User: How can a nanobody grip a surface of helices and strands where acidic and basic side chains crowd around a few hydrophobic ones? The target is tropinone reductase I.

Target: MAELREKWSLKGTTALVTGGSKGIGYAIVEELANFGARVYTCSRNENELQECLDIWRKKGLKVEGSVCDLLSRTEREKLMKTIEDVFDGKLNILVNNAGVAIHKEAKDFTKQDYNIIMGTNFEAAYHLSQIAYPLLKASQNGNVIFVSSIAGFSALPSLSLYSASKGAINQMTKNLACEWAKDNIRVNSVAPAVILTPQIETAIKV

Starting nanobody: QVQLVESGGGLVQAEGSLRLSCLVSGDIFRNLTMGWYRQAPGKQREFVARINVYDEIKYADSVRGRFTISKDNSKKTLYLQMGSLQPEDTAVYYCRLLNMNEYWGQGTQVTVSS

Predicted complex (target, then binder):
């Protein structure tokens, strides 16, 4: 058992997962760390992040993290500098998971809603991938994963901006996959199943 | 607010030893990676050593085998035991919290005479 698990291990692998203090991000962090990766994560909520890090530490999972407002270009740059320092200039895996959804009829979305959705879901993911590129290339086996959504392929009620942001991610994934193949950097997206919530269930039944 | 206070620097002869301390005070993140950096006159600040919450340690090549980083969580203190000191180790030594943005101490001077 231990010898077979070592053959499928991520030991020596470094990963950055954005938005790892909740939901899918939390599960991704825990799974990567369970396979032996060194994982760095970030969240806007300091208390929530500290609680997660305490839990992972008690489980013996090698996870570190810091607070980062992904809407801030400057904070994204500081995050990546920390990643460079902590991972000694090499990043194997970047998971762009952080995202936000706001539900409104299209006529009711504001400029602020647009800035929050597109800034978080698309701009931050794109910019982090840009500034991570030297670290991904230095690893000689880089992987970038964008967490998309089925909403990027299907018309879901009240989600026009969110869906547009995920559609943009889908296209960006294709473009970067082609462009970065020469540098041994794989780029993929995952579209997790829509988690049925009261709001989503109501919208679907209309 | 967070404060970092370095101490333990001074003048020492070559092959001598010093122990630096960094007291961390204020409302700090519990899961910290902490480190030492140094800056010689006219040079850029350079990495010396770091230790994370899992006690995983990294040293710069120039100090490996001569310096030892450690911490005492109950005293909120980071240490750097410096042995076999050489004139090239002369610098201002700074403490840093790597996963809290831009928190540096004021530094402590280490001077190694030949």
């Amino acid at each position: 058992m231990a010898e077979l698990r070592e053959k499928w291990s991520l030991k020596g692998t470094t990963a950055l997962v954005t938005g790892g203090s909740k939901g899918i991000g939390y599960a991704i962090v825990e799974e990567l760390a369970n396979f032996g990766a060194r994982v760095y994560t970030c969240s806007r909520n300091e208390n929530e992040l500290q609680e997660c890090l305490d839990i992972w530490r008690k489980k013996g999972l090698k996870v570190e993290g810091s607070v980062c407002d992904l809407l801030s270009r400057t904070e994204r740059e500081k995050l990546m500098k920390t990643i460079e320092d902590v991972f000694d200039g090499k990043l194997n895996i970047l998971v762009n998971n952080a995202g936000v959804a706001i539900h409104k009829e299209a006529k009711d979305f504001t400029k602020q809603d647009y800035n929050i959705i597109m800034g978080t879901n698309f701009e931050a993911a794109y910019h982090l991938s840009q500034i991570a590129y030297p670290l991904l290339k230095a690893s000689q086996n880089g992987n970038v994963i964008f967490v998309s959504s089925i909403a990027g392929f299907s018309a879901l009620p009240s989600l026009s901006l969110y869906s547009a942001s995920k559609g943009a991610i889908n296209q960006m994934t294709k473009n970067l996959a082609c462009e970065w193949a020469k540098d041994n950097i794989r780029v993929n997206s995952v579209a997790p199943a829509v988690i049925l919530t009261p709001q989503i269930e109501t919208a679907i039944k209309v | 607010q967070v404060q970092l206070v370095e101490s333990g620097g001074g003048l020492v002869q070559a092959e001598g030893s010093l122990r630096l301390s960094c007291l961390v005070s204020g409302d700090i993140f519990r899961n910290l990676t902490m480190g030492w950096y140094r800056q010689a006159p006219g040079k850029q600040r350079e990495f010396v050593a770091r230790i994370n919450v899992y006690d995983e340690i990294k040293y710069a090549d120039s100090v490996r085998g001569r310096f030892t980083i450690s911490k005492d969580n109950s005293k909120k203190t980071l240490y750097l035991q410096m042995g076999s000191l050489q004139p090239e180790d002369t610098a201002v030594y700074y403490c840093r919290l790597l996963n809290m943005n831009e928190y540096w101490g004021q530094g402590t001077q280490v001077t190694v005479s030949s």

Expert: It has to replace water around those charges with suitable partners while covering nonpolar surface. All structures here, and the effects of each change, are computed rather than measured. Numbering runs sequentially along each chain, without an antibody scheme. Each round is compared with the parent sequence, the best design so far.

User: What does Asn99Arg do in the binder's CDR3?

Expert: It brings a large predicted loss. Asn99 hydrogen-bonds to the target's Gly65 backbone. With arginine, no reliable pose emerges, so the contacts cannot say why.

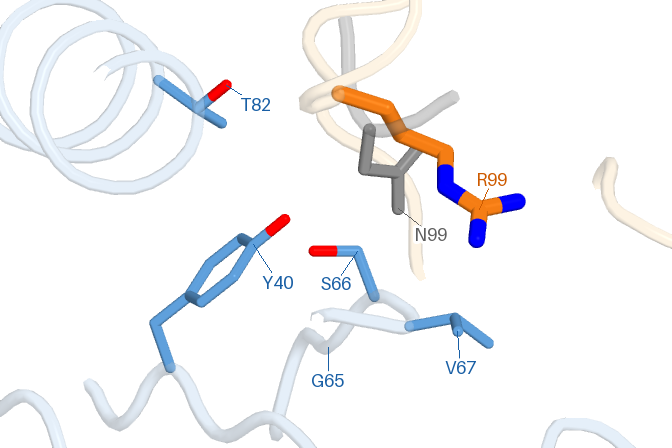
Asn99Arg near the target's Gly65, Ser66 and Val67, with the old side chain gray, the new one orange and target residues blue. Dashes in these pictures mark polar contacts in a single prediction; the description keeps to bonds found in a majority of the models.

User: And Tyr54Asp with Arg96Gly?

Expert: The modelled interface deteriorates sharply, leaving the placement uncertain. In CDR2, Tyr54 lies against the target's Arg57, Leu61 and Lys62, while CDR3's Arg96 forms a salt bridge with the target's Asp85. Losing either could matter.

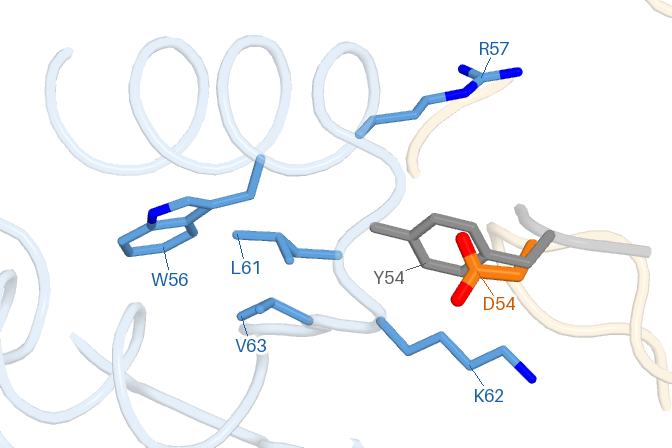
Tyr54Asp laid onto the parent's pose, near the target's Arg57, Leu61 and Lys62.

User: How about Arg30Ser, Asn52Val and Asn99Tyr?

Expert: Predicted affinity decreases greatly. The binder shifts, Val52 meets the target's Arg38, and Tyr99 reaches its Gln50, Leu53 and Asp54. But CDR1 gives up Arg30's salt bridge and Asn31's hydrogen bonds on that same helix, which may outweigh the additions.

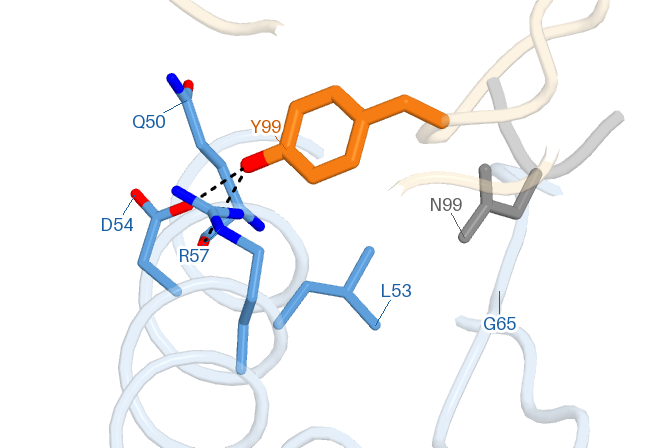
Asn99Tyr near the target's Gln50, Leu53 and Asp54, with the old binder laid onto the new pose.

User: What of Arg30Asn, Arg50Leu and Asn52Arg?

Expert: They are predicted to impair binding. Arg52 pairs with the target's Glu64, though close to its positive Arg38. Meanwhile, binder positions 30 and 50 lose salt bridges to the target's Asp54 and Asp88, respectively, so the new pairing seems insufficient compensation.

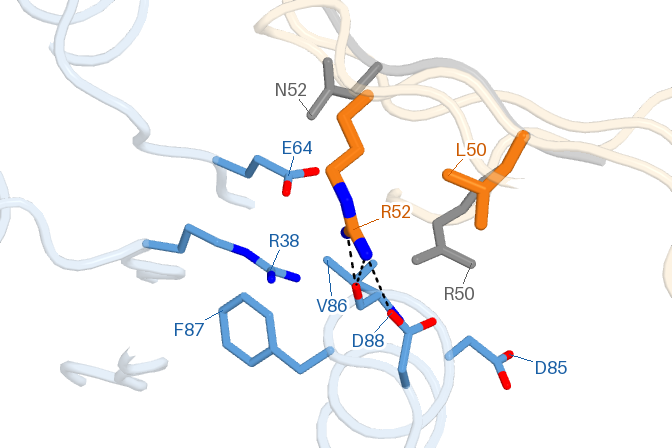
Asn52Arg and Arg50Leu near the target's Arg38, Glu64, Val86 and Asp88.

User: Take Val53Ser, Met100Leu and Asn101Tyr.

Expert: The modelled interface improves, and this becomes the parent sequence. Tyr101 rests against the target's Lys78 and Lys81, where asparagine hardly reached. A ring lying along lysine's carbon chain could help, but the changes are not separated. Ser53 loosens valine's contact with the target's Arg57, and position 100 has no lasting contact before or after.

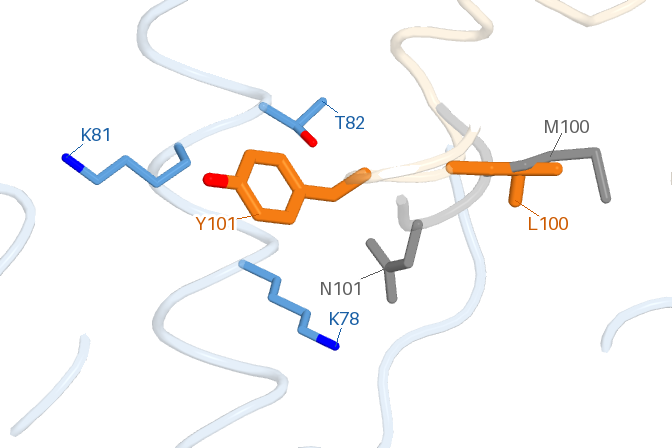
Asn101Tyr and Met100Leu near the target's Lys78, Lys81 and Thr82.

User: Then Arg30Ser with Tyr101Gly?

Expert: That is a predicted loss, so the parent stays. Glycine removes the ring from those lysines, and Ser30 only grazes the target's Arg57, which Arg30 lay against despite their like charges. The reduced packing may be responsible.

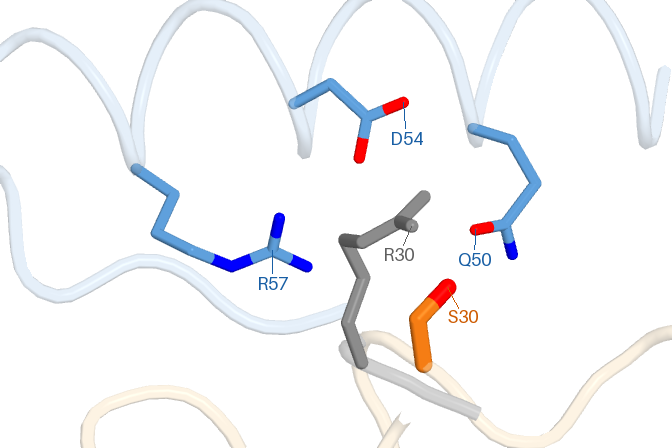
Arg30Ser near the target's Gln50, Asp54 and Arg57.

User: What does Asn99Tyr do alone?

Expert: Predicted affinity is essentially unchanged, and the change is not kept. The binder shifts, trading its hydrogen bond to the target's Gly65 for light contact around Leu53. Framework Tyr37 gains a hydrogen bond to the target's Asp85 while CDR1 loses some packing, apparently an even exchange.

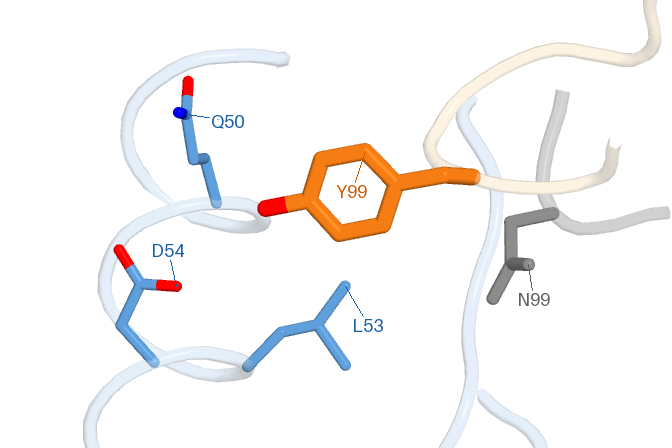
Asn99Tyr near the target's Gln50, Leu53 and Asp54, with the old binder laid onto the new pose.

User: And Ile28Lys, Thr33Lys and Arg50Tyr?

Expert: They are predicted to diminish binding severely, and no dependable pose results. In the parent, Ile28 touches the target's Gln50, Thr33 hydrogen-bonds to its Glu64, and Arg50 pairs with its Asp88. All are disturbed together, so the cause is unresolved.

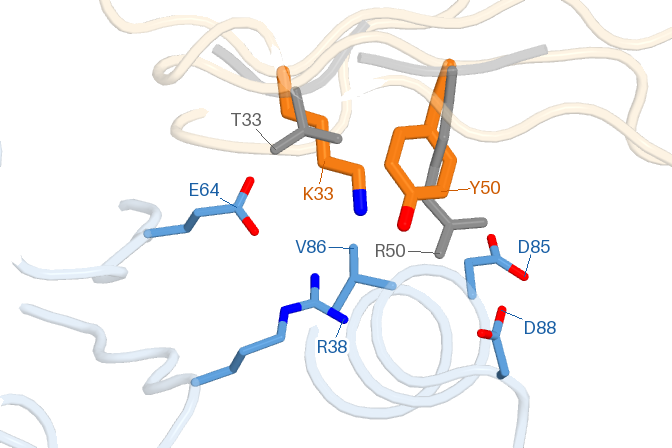
Arg50Tyr and Thr33Lys near the target's Arg38, Glu64 and Asp88.

User: What about Asn31Lys, Asn52Thr and Asn99Tyr?

Expert: Predicted affinity increases, giving a new parent sequence. In a shifted pose, Lys31 replaces asparagine's hydrogen bonds with a salt bridge to the target's Asp54. Tyr99 bonds to that same aspartate and covers the neighboring Leu53, suiting a ring with a polar tip. Thr52 eases off the target's Glu64, and Tyr37 engages its Asp85. Since tyrosine alone was neutral, the gain probably needs at least one companion change.

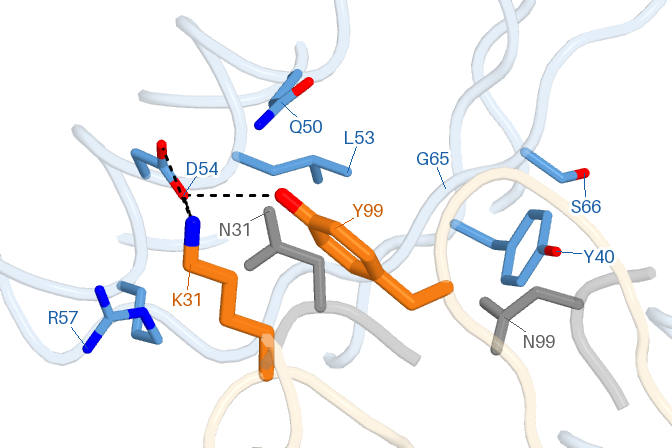
Asn31Lys and Asn99Tyr near the target's Gln50, Leu53, Asp54 and Arg57.

User: How do Arg30Ser, Thr52Val and Lys58Asn fare?

Expert: The predicted loss is large. Positions 30 and 52 make only glancing contact either way. Asn58, however, abandons lysine's contact with the target's Asp88, and the binder's Arg50 loses its salt bridge there too. Leaving that acid without these partners is a plausible cost.

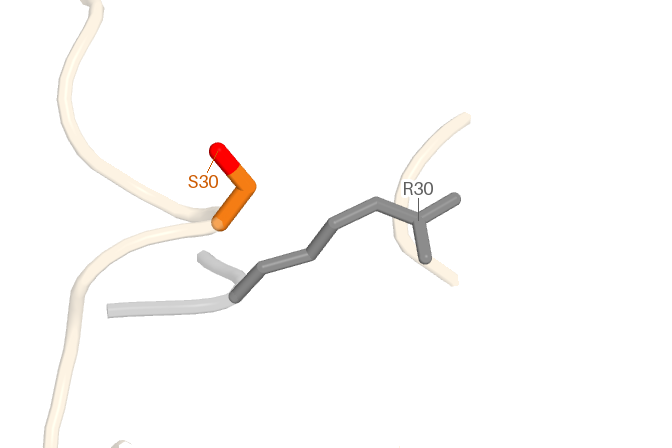
Arg30Ser, with no target residue close enough to draw.

User: And Thr33Ser with Glu102Leu?

Expert: The pair is predicted to boost binding and is carried forward. Ser33 keeps threonine's hydrogen bond to the target's Glu64 with less packing, and the binder's Ser53 now bonds to that glutamate too. Removing a methyl group may make room. Position 102 stays peripheral, but its contribution cannot be excluded.

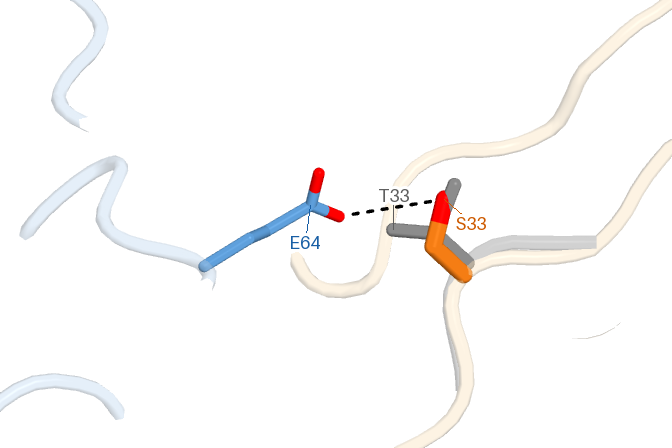
Thr33Ser beside the target's Glu64.

User: What does Leu32Ala do in CDR1?

Expert: It gives a predicted gain and joins the parent sequence. The contacts do not explain this: neither residue holds the target steadily, and Ser33 even loses its hydrogen bond. An effect on loop shape is possible.

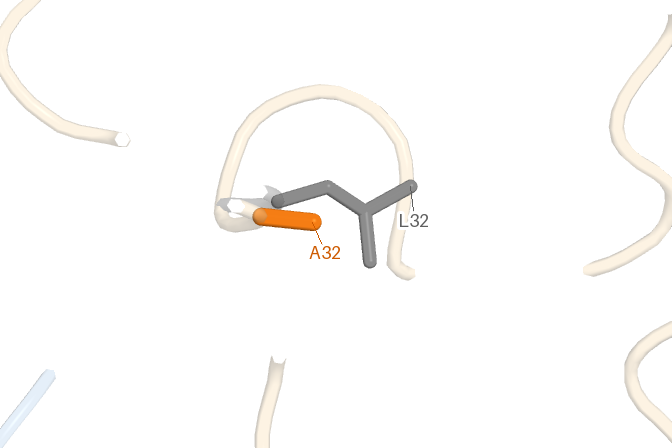
Leu32Ala, with no target residue near enough to show.

User: How about Tyr54Phe, Leu98Lys and Tyr99Arg?

Expert: The modelled interface deteriorates greatly, despite salt bridges from Lys98 to the target's Glu64 and from Arg99 to its Asp54. Phe54 keeps its packing but lacks the hydroxyl that bonded to the target's Arg38. Lys98 also puts a charge where leucine rested on the target's Tyr40 and Thr82, and stripping water from it may be costly.

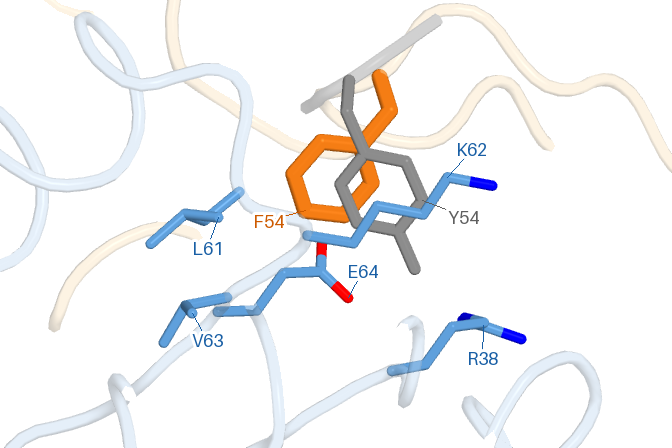
Tyr54Phe near the target's Arg38, Lys62 and Glu64.

User: And Ser33Tyr, Tyr54Ala and Leu98Val?

Expert: Predicted affinity decreases steeply. Tyr33 gains packing on the target's Glu64 and Val86, but Ala54 scarcely reaches its Lys62, and Val98 keeps Tyr40 while losing Thr82. The binder's Tyr37 and Arg50 also lose bonds to the target's Asp85, suggesting a poorer overall fit.

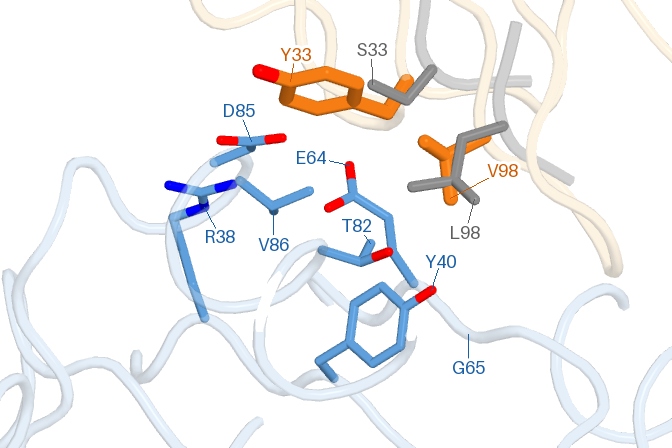
Leu98Val and Ser33Tyr near the target's Tyr40, Glu64, Thr82 and Val86.

User: What of Lys31Tyr, Tyr99Phe and Tyr101Arg?

Expert: They are predicted to diminish binding. Neither Tyr31 nor Phe99 retains its bond to the target's Asp54. In this parent, Tyr101 lies against the target's Glu46 and Val67, and arginine pairs with the glutamate but loses the packing. Either sacrifice could explain the result.

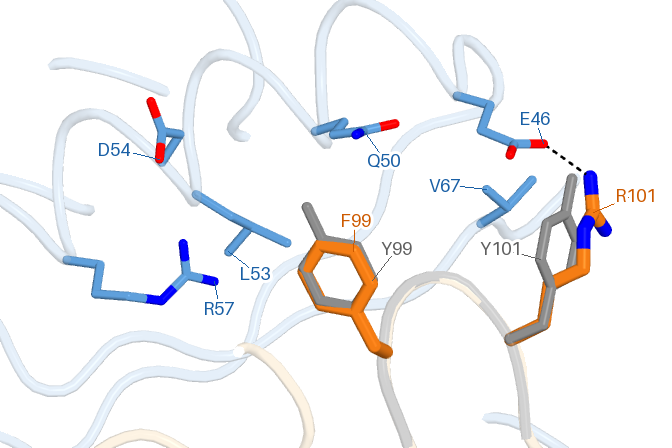
Tyr99Phe and Tyr101Arg near the target's Glu46, Leu53, Asp54 and Val67.

User: And Ser53Ala, Tyr54Pro and Tyr101Phe?

Expert: A large predicted loss follows. Ala53 and Pro54 lose steady contact with the target, including Glu64, and the binder's Glu56 parts from the target's Lys62. Phe101 keeps its packing but cannot hydrogen-bond to the target's Glu46. The disruption of CDR2 looks the likelier cause.

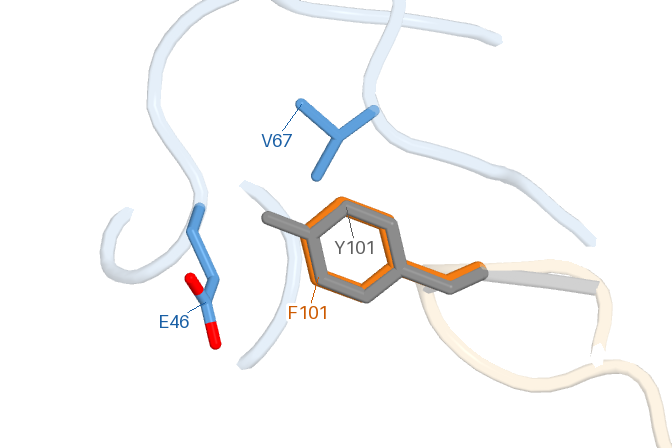
Tyr101Phe beside the target's Glu46 and Val67.

User: What happens with Arg50Val and Tyr54Glu?

Expert: They are predicted to impair binding badly, with no trustworthy pose. Valine cannot reproduce Arg50's salt bridges to the target's Asp85 and Asp88. Glutamate replaces a ring that lay against the target's Glu64 and might be repelled there.

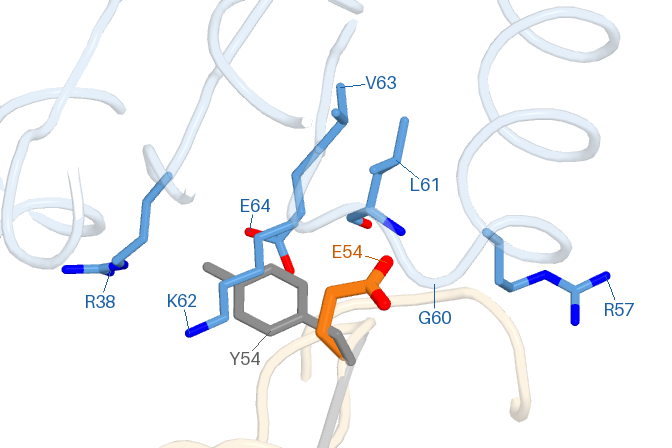
Tyr54Glu laid onto the parent's pose, near the target's Arg38, Lys62 and Glu64.

User: Which design comes out best overall?

Expert: The parent sequence established by Leu32Ala, which also carries Asn31Lys, Thr33Ser, Asn52Thr, Val53Ser, Asn99Tyr, Met100Leu, Asn101Tyr and Glu102Leu. Its interface is confidently modelled, and its predicted binding is far better than at the start.

Final nanobody: QVQLVESGGGLVQAEGSLRLSCLVSGDIFRKASMGWYRQAPGKQREFVARITSYDEIKYADSVRGRFTISKDNSKKTLYLQMGSLQPEDTAVYYCRLLYLYLYWGQGTQVTVSS

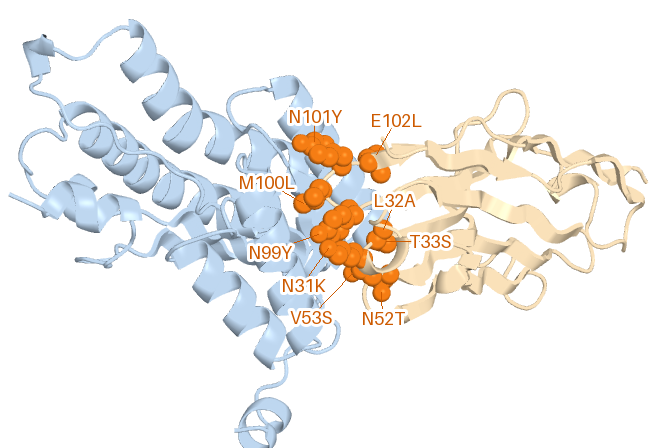
The final complex, with the target pale blue, the binder pale orange and side chains that differ from the start as orange spheres.

User: So what does this target want from a binder?

Expert: The predictions favor positive partners for its aspartates: the binder's Lys31 for Asp54, and Arg50, Lys58 and Arg96 around Asp85 and Asp88, supported by Tyr37. Along the target's strands, they favor a small hydrogen-bonding Ser53 at Glu64, Glu56 opposite Lys62, and Tyr54 packing there while bonding to Arg38.

In CDR3, they favor leucines and tyrosines. Leu98 covers the target's Tyr40 and Thr82, while Leu100 meets its Leu49 and Gln50 and pairs backbone to backbone with Gly65 and Val67. Tyr99 and Tyr101 each cover a hydrophobic target residue and hydrogen-bond to a nearby acid. Small residues suit binder positions 32 and 33.

The predictions disfavor arginine at binder position 99 and variants that replace Arg30, Arg50 or Tyr54, although only Asn99Arg isolates such a loss. They also caution against giving up packing and hydrogen bonds simply to add a salt bridge.